Engineer: The target is a virulence factor domain-containing protein from Chloroflexota.

Target sequence: MTAKYQIIYWRDIPAQVKMKIGRKRSSRPLSARFMAAVDAAAMQAGLTDSDGYMAEWRMGDCQEIPGEPEAFAEALVAQLEADYPGDRLRQMVKQGGWEA

Starting nanobody, numbered sequentially along the chain: QVQLQESGGGLVQAGGSLRLSCAASGSIDSDYDVGWYRQAPGKEREFVAGITSRGSTYYADSVKGRFTISRDNAKNTVYLQMNSLKPEDTAVYYCAVILQGGFLPLLRREGNYDYWGQGTQVTVSS

Modelled complex:
């Protein structure tokens, strides 16, 4: 069974994890604070029209899932939550969604 | 491992209609998104319309109300119905696919696409 994942970003801000396990696919959103950061970053960057905002959504590299897919997805989401504490997200918002 | 074949382009008078097709074959199921882009001579390629695997659609402002995108999953084919064509619609039209689709905003960025077609010329005369 082939299992793969990708992280979906707005600029540098992660927002969800997409998974494909065989032919079945799913997504796991990160906590609401990430989308709140995306929204705030878009406003900070002056991207108030839908076209400019939409164009900044990107799919990260597709990677194989090692081991059991549901356990991996749970661990990946937890790692992303830990890696992006509130002060990191607030700084990214001030930078328009970019990290540096 | 995915091949895209565009068809339906050609010459048409202003105010006329054309229907483009994007047929996907190879290692593909119905779980893909399709975007249409176009490039006029001397201009950058631009987004026209897109449709997700779940049927959600998004249109560029310049074509909204005139173009309709649809899909036939049994045939792995996406259609772009182009009505009320204007000379400024003259371009090479490309279809492209995102495998493992379903997130509408990804359609707007060229870098998100996995496969591209060869393009079909649409020419609108006055």
């Amino acid at each position: 069974m082939t299992a793969k994942y990708q992280i979906i970003y707005w600029r540098d801000i992660p927002a969800q994890v997409k998974m494909k396990i065989g032919r079945k696919r799913s997504s796991r959103p990160l906590s609401a604070r990430f989308m709140a950061a995306v929204d705030a970053a878009a406003m900070q960057a002056g991207l108030t029209d839908s076209d400019g905002y939409m164009a900044e959504w990107r799919m990260g590299d597709c990677q194989e899932i090692p081991g059991e897919p549901e356990a991996f997805a749970e661990a990946l989401v937890a790692q992303l939550e830990a890696d992006y504490p509130g002060d990191r997200l607030r700084q990214m918002v001030k930078q328009g969604g970019w990290e540096a | 491992q995915v091949q895209l074949q565009e068809s339906g382009g050609g010459l048409v008078q202003a105010g006329g209609s054309l229907r483009l097709s994007c047929a996907a074959s190879g290692s593909i199921d119905s779980d893909y998104d399709v975007g249409w882009y176009r490039q006029a001579p001397g201009k950058e390629r631009e987004f026209v319309a897109g449709i997700t695997s779940r049927g959600s659609t998004y249109y560029a402002d310049s074509v909204k109300g005139r173009f309709t995108i649809s899909r036939d999953n049994a045939k792995n084919t996406v259609y772009l119905q182009m009505n009320s064509l204007k000379p400024e619609d003259t371009a090479v039209y490309y279809c492209a696919v995102i495998l493992q689709g379903g997130f509408l905003p990804l359609l707007r960025r060229e870098g998100n696409y996995d496969y591209w077609g060869q393009g079909t010329q649409v020419t609108v005369s006055s």

Analyst: Every structure and binding outcome here is a prediction from a modelled interface, and none is measured.

Engineer: The first trial is G102A. The binder's Gly102, in CDR3, just grazes target Lys18 and Arg25. Does the mutation make a better binder?

Analyst: No, it is predicted to be a poorer one, and the complex cannot be placed reliably. Even a methyl group may crowd this spot, or the loop may need a bend that glycine makes more easily.

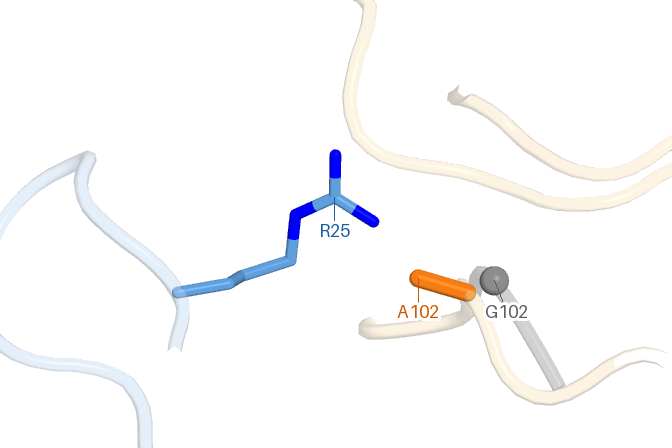
G102A near target Arg25, with the old side chain gray, the new one orange and target residues blue. Only one of the repeated predictions is pictured each time, with dashes for its possible hydrogen bonds; the text counts only contacts that most of the models share.

Engineer: Binder Arg108, in CDR3, rests against target Asp51, Met54 and Ala55 and forms a salt bridge with Asp51. Should R108Y go into affinity maturation?

Analyst: No, it is expected to undermine binding, and no dependable pose emerges. A rigid aromatic ring may fit this helical patch less well than a flexible chain.

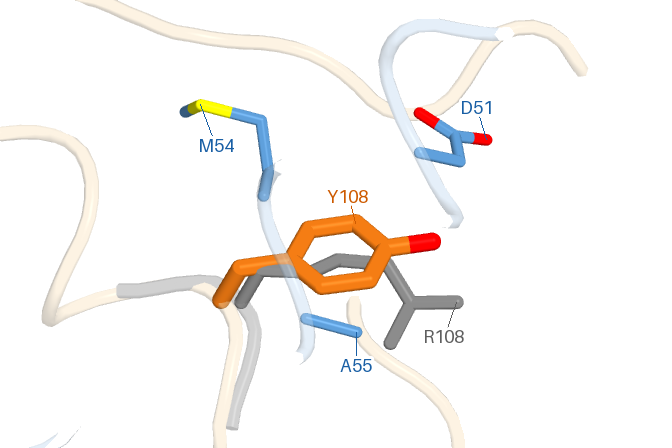
R108Y beside target Asp51, Met54 and Ala55.

Engineer: In CDR1, binder Asp31 lies against target Arg25 in a salt bridge. What does D31G do?

Analyst: It greatly strengthens predicted binding and joins the parent sequence. Gly31 only brushes Arg25, but binder Asp29 takes over the salt bridge and binder Leu99 gains a backbone hydrogen bond to that arginine. Binder Arg54 no longer sits near Arg25's like charge. Hydrogen bonds from binder Ser53 to Arg25 and from binder Gln100 to target Lys18 disappear. Removing the side chain probably lets Arg25 settle among better partners.

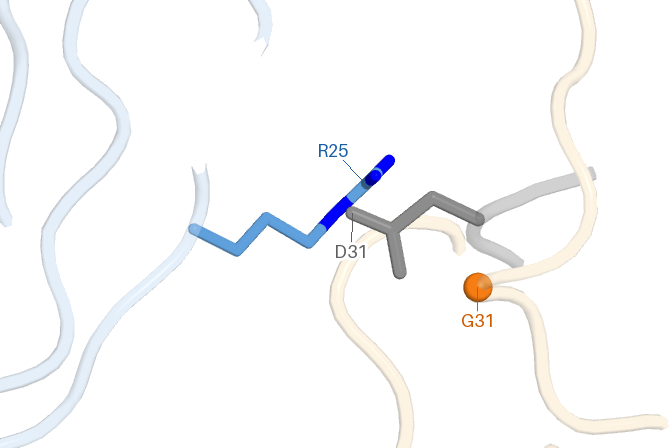
D31G beside target Arg25.

Engineer: Binder Tyr58, in CDR2, hydrogen-bonds to target Asp51 and leans on Met54. Binder Asn112, in CDR3, hydrogen-bonds to the backbone of target Trp57 and Met59 and touches Arg58. Is binding preserved, improved or reduced with Y58K+N112F?

Analyst: It is sharply reduced in the prediction, with no trustworthy pose. Phenylalanine cannot make asparagine's side-chain hydrogen bonds, a plausible cost, though this trial cannot separate the two mutations.

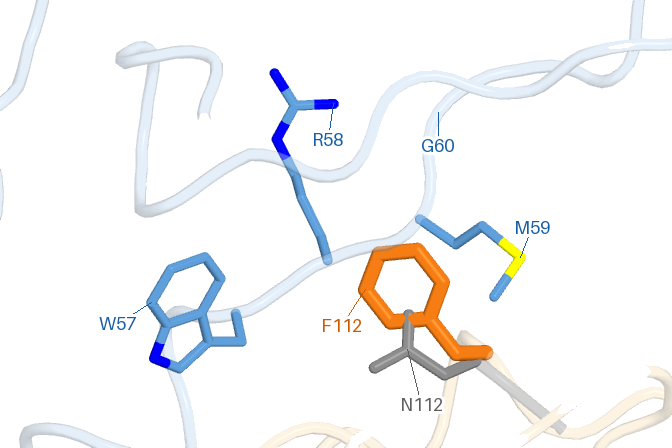
N112F laid onto the parent's pose, with target Trp57, Arg58, Met59 and Gly60.

Engineer: Binder Phe103, in CDR3, nestles against target Ile8 and Trp57. Does F103Q beat the parent sequence?

Analyst: No, it is predicted to bind less well. Gln103 finds no lasting contact and the binder shifts. Its Leu104 now meets target Ile8 and Gln16, and its Leu99 swaps a backbone hydrogen bond from target Arg25 to Lys18. Binder Asp29 and Tyr58 lose their bonds to target Arg25 and Asp51. A polar amide seems a poor substitute for the ring on this hydrophobic patch.

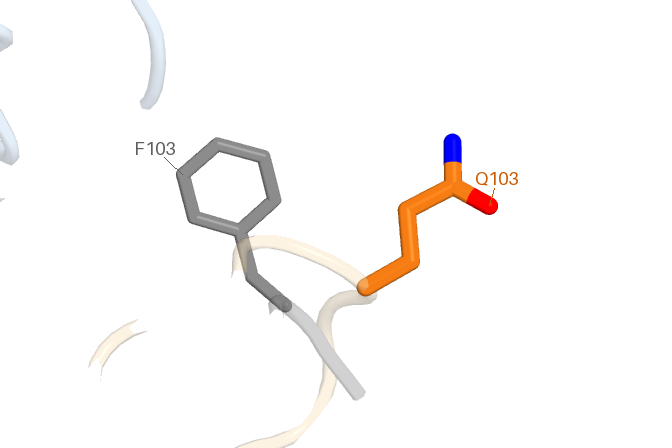
F103Q, with the old binder laid onto the new pose and no target residue close enough to draw.

Engineer: In CDR3, binder Pro105 sits against target Met54 and Trp57, while binder Arg109 hydrogen-bonds to the backbone of target Ala55 and lies along Arg58. Should P105Y+R109N go forward?

Analyst: No, the pair is expected to damage binding badly, and the pose becomes uncertain. Tyrosine replaces a compact, loop-stiffening residue with a bulky one, and asparagine lacks arginine's reach and charge. Either could be responsible.

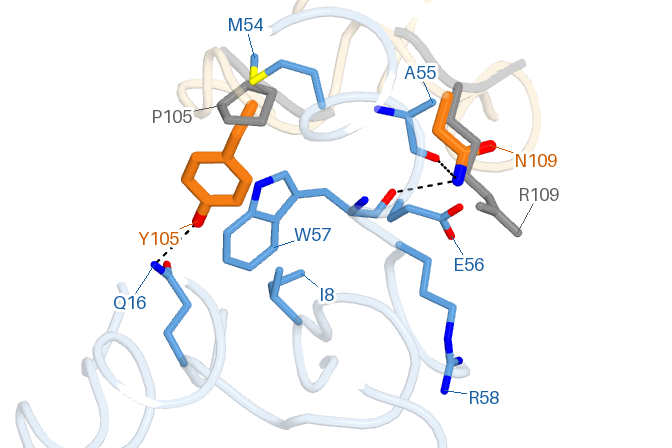
P105Y+R109N with target Ile8, Gln16 and Met54 through Arg58.

Engineer: What does Y58K do alone, replacing the binder tyrosine that contacts target Asp51 and Met54?

Analyst: It weakens predicted binding. Lys58 forms a salt bridge with Asp51 and still touches Met54, so the contacts don't readily explain the drop. The loss is milder than with Y58K+N112F, which suggests N112F adds harm of its own.

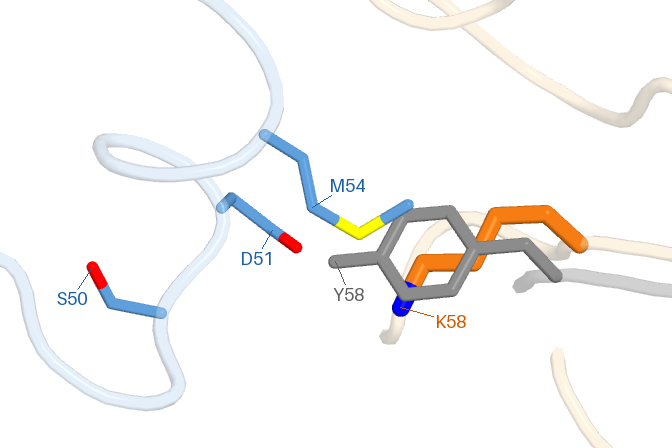
Y58K near target Ser50, Asp51 and Met54.

Engineer: R108H changes the binder arginine that spans target Asp51, Met54 and Ala55. Does binding hold, rise or fall?

Analyst: It is predicted to fall. His108 retains only the Met54 contact, losing Ala55 and the Asp51 salt bridge. As with tyrosine, a ring may be the wrong shape to lie along this helix.

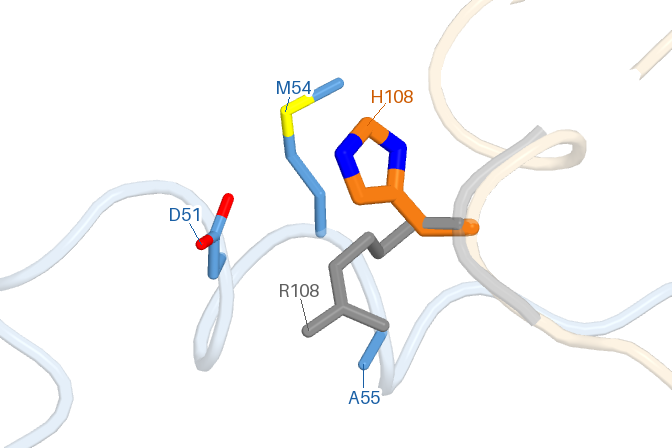
R108H beside target Asp51, Met54 and Ala55.

Engineer: Y58I+F103L replaces binder Tyr58, on target Asp51 and Met54, and binder Phe103, on target Ile8 and Trp57. Is this version the better binder?

Analyst: No, it is predicted to be far poorer, with no reliable placement. Both new residues are hydrophobic, but isoleucine cannot hydrogen-bond to Asp51 and leucine lacks a flat aromatic face. Their separate costs are unknown.

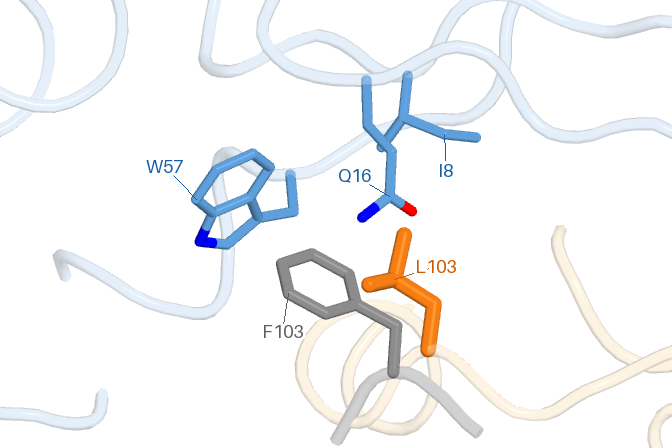
F103L with target Ile8, Gln16 and Trp57.

Engineer: Binder Asp29, in CDR1, pairs with target Arg25, and binder Phe103 covers target Ile8 and Trp57. Is D29W+F103Y worth taking into maturation?

Analyst: No, computed binding drops steeply and the model cannot settle on a pose. Tryptophan removes a negative charge beside a basic patch, while tyrosine brings a hydroxyl to a hydrophobic one. Both may contribute.

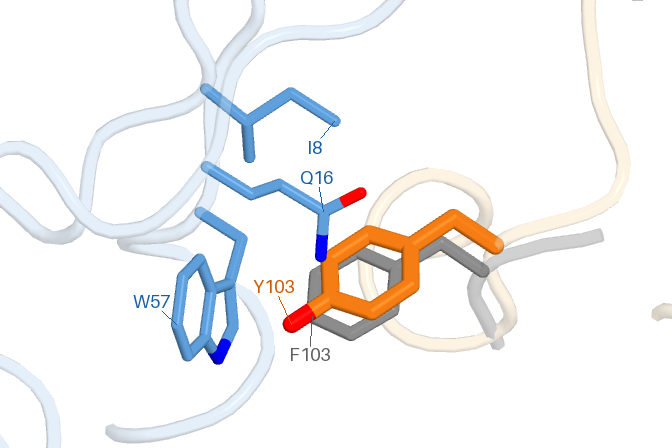
F103Y with target Ile8, Gln16 and Trp57.

Engineer: In CDR3, binder Gln100 hydrogen-bonds to target Gln6, and binder Arg108 still contacts target Met54 and Ala55 and pairs with Asp51. What does Q100M+R108L do?

Analyst: It strengthens predicted binding, and both mutations enter the parent sequence. Met100 spreads across target Lys4, Gln6, Lys18, Met19 and Lys20, while Leu108 keeps Met54 and Ala55 without the salt bridge. Binder Gly31 gains a backbone hydrogen bond to target Arg25, and binder Arg109 a salt bridge with target Glu56. Methionine plausibly suits the hydrocarbon stems of those lysines, but neither mutation can take the credit alone.

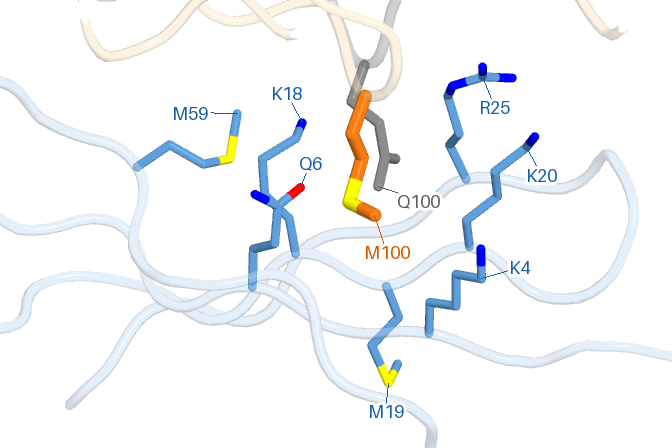
Q100M among target Lys4, Gln6, Lys18, Met19, Lys20, Arg25 and Met59.

Engineer: Binder Tyr58 contacts target Asp51 and Met54, and binder Leu104, in CDR3, only skims Met54. Is binding preserved, improved or reduced with Y58N+L104I?

Analyst: It is greatly reduced in the model, and no convincing pose remains. Asparagine may be too short to stand in for tyrosine, and isoleucine's branch near the backbone could disturb the loop. The trial doesn't distinguish them.

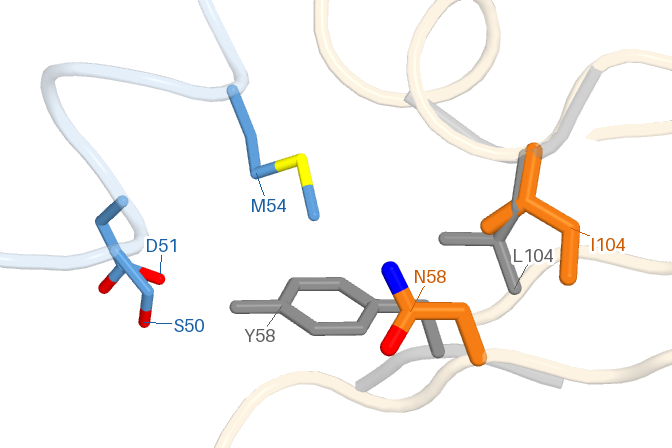
Y58N+L104I near target Ser50, Asp51 and Met54.

Engineer: Binder Asn112 holds the backbone of target Trp57 and Met59 and touches Arg58. Is N112Q an improvement on the parent sequence?

Analyst: No, predicted binding is much poorer, and the binder has no well-defined position. Glutamine offers the same amide one carbon farther out. Hydrogen bonds to a strand's backbone need precise geometry, so length probably matters as much as chemistry.

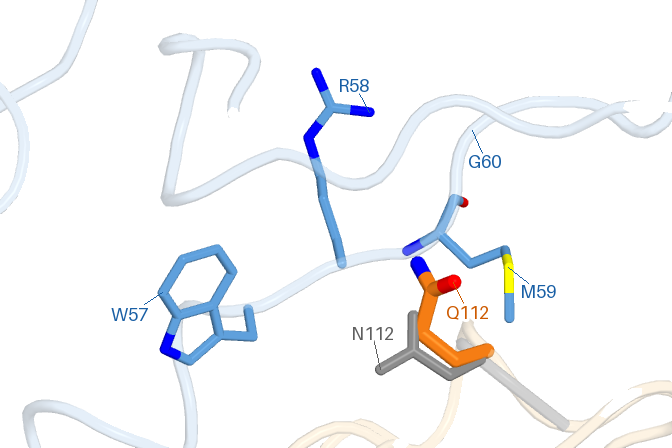
N112Q laid onto the parent's pose, with target Trp57, Arg58, Met59 and Gly60.

Engineer: Binder Asp29 now forms salt bridges with target Lys20 and Arg25 and touches Arg23. Should D29N go into maturation?

Analyst: No, it is expected to undermine binding severely. Asn29 makes only glancing contact with Lys20 and Arg25. Binder Ile98 and Asn112 gain packing against target Met59, while binder Arg109 loses its hydrogen bond to target Ala55. Since asparagine is nearly aspartate's size, the missing charge is the likely cause.

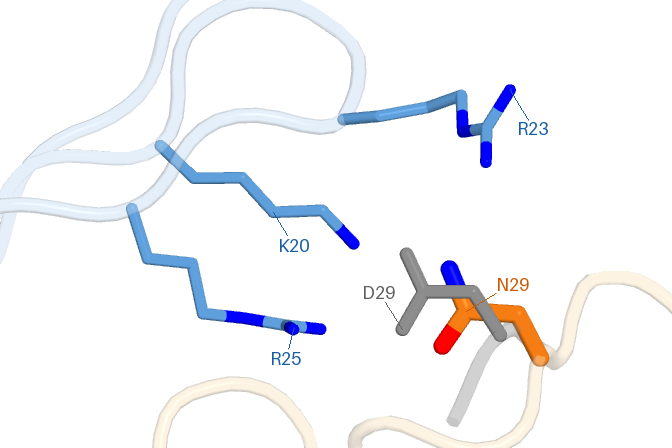
D29N with target Lys20, Arg23 and Arg25.

Engineer: Binder Arg54, in CDR2, has no persistent contact with the target. What does R54D do?

Analyst: It strengthens predicted binding and is carried into the parent sequence. Asp54 has no persistent contact either, so direct interactions don't explain it. Longer-range attraction might, because this position lies near target Arg25 in the starting design and now carries the opposite charge.

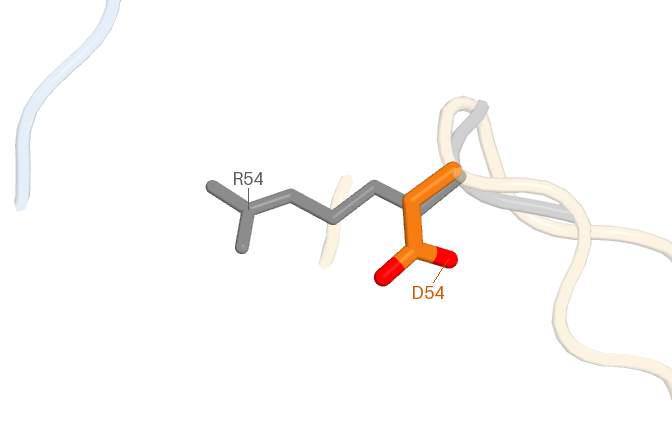
R54D, with no target residue close enough to draw.

Engineer: On this parent sequence, binder Tyr58 still hydrogen-bonds to target Asp51 and rests on Met54. Is binding preserved, improved or reduced with Y58K?

Analyst: Predicted binding is preserved, and the parent keeps tyrosine. Lys58 pairs with Asp51 but no longer packs against Met54. The same mutation is unfavorable on the earlier parent, so its effect seems to depend on context. Binder Arg108 may compete for Asp51 there, whereas Leu108 offers no rival charge.

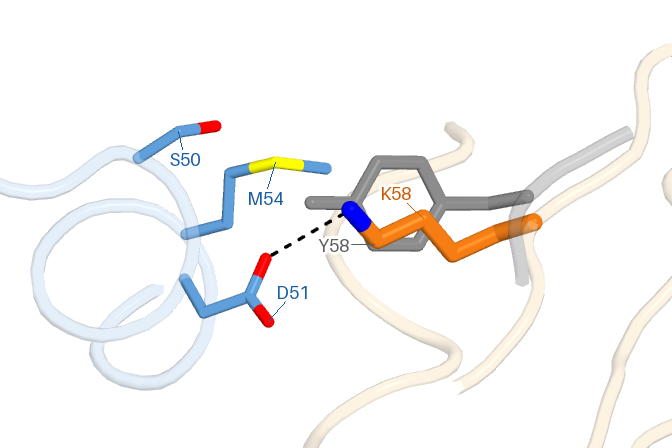
Y58K beside target Ser50, Asp51 and Met54.

Engineer: In CDR3, binder Phe103 touches target Ile8 and Trp57, and binder Leu106 touches those along with Arg58 and Met59. Does F103Y+L106I make a better binder?

Analyst: No, a poorer one is predicted. Tyr103 keeps the ring's contacts, but Ile106 retains only Met59, which binder Asn112 now also packs against. The lost packing suggests that leucine's shape matters, though a cost from tyrosine's hydroxyl can't be excluded.

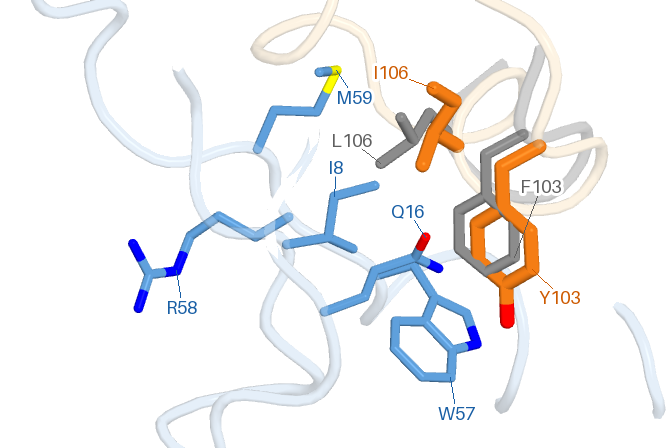
F103Y+L106I with target Ile8, Gln16, Trp57, Arg58 and Met59.

Engineer: Binder Leu99, in CDR3, makes a backbone hydrogen bond to target Arg25. Should L99V go forward?

Analyst: It is optional, since predicted binding is about the same, and the parent keeps leucine. Val99 preserves the bond, although binder Met100 loses touch with target Met19. A contact made through the backbone probably leaves some freedom in the side chain.

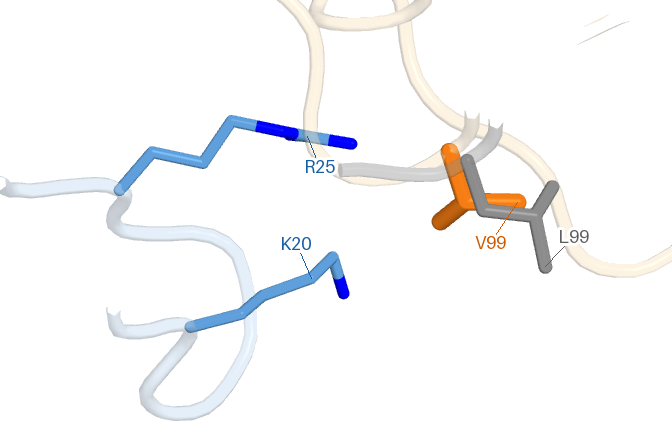
L99V near target Lys20 and Arg25.

Engineer: F103L+N112R replaces the binder's ring on target Ile8 and Trp57 and its amide on the backbone of Trp57 and Met59. What does that do?

Analyst: It weakens predicted binding drastically and leaves the pose unresolved. Leucine gives up the aromatic face, while arginine is much longer than asparagine and could bring positive charge close to target Arg58. Either may be at fault.

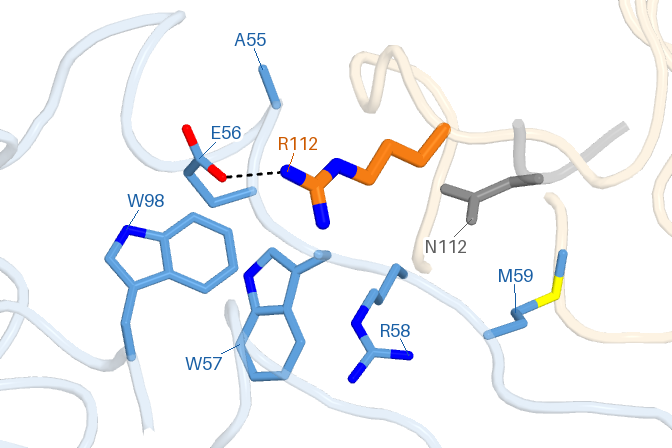
N112R with target Ala55 through Met59, and Trp98.

Engineer: Which design comes out best overall?

Analyst: The one carrying D31G+R54D+Q100M+R108L, predicted to bind far better than the start and with a confidently modelled interface.

Its sequence is: QVQLQESGGGLVQAGGSLRLSCAASGSIDSGYDVGWYRQAPGKEREFVAGITSDGSTYYADSVKGRFTISRDNAKNTVYLQMNSLKPEDTAVYYCAVILMGGFLPLLLREGNYDYWGQGTQVTVSS

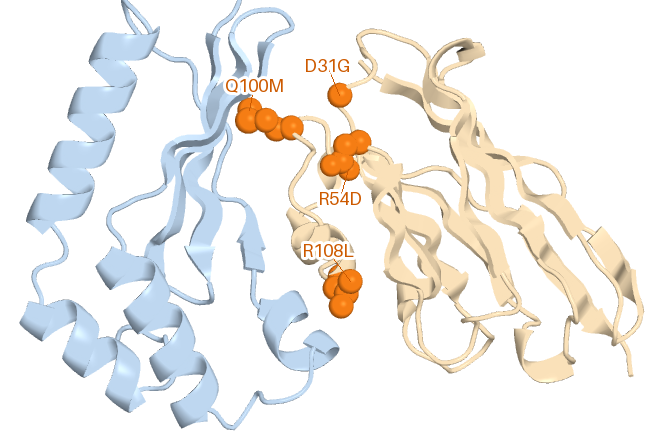
The final complex, with the target pale blue, the binder pale orange and side chains that differ from the start as orange spheres.

Engineer: What does this target want from a binder?

Analyst: The predictions favor a hydrophobic CDR3 core, with binder Phe103, Pro105 and Leu106 gathered around target Trp57 and reaching Ile8, Met54 and Met59. They favor Met100 across the target's strands together with Leu108 on its helix. Polar anchors surround that core: binder Asn112 on the backbone of target Trp57 and Met59, binder Arg109 at target Ala55 and Glu56, and binder Tyr58 at target Asp51, where lysine can also serve in the later background.

Facing target Lys20 and Arg25, the predictions favor a negative charge at binder position 29, glycine at 31 and the backbone hydrogen bond from 99, which valine also supplies. Aspartate is preferred to arginine at 54 even without contact.

They argue against neutralizing binder Asp29, enlarging Gly102 or Asn112, putting glutamine at 103, or placing tyrosine or histidine at 108. The evidence for keeping Pro105, Leu106 and Arg109 is less direct, since they change only in paired mutations.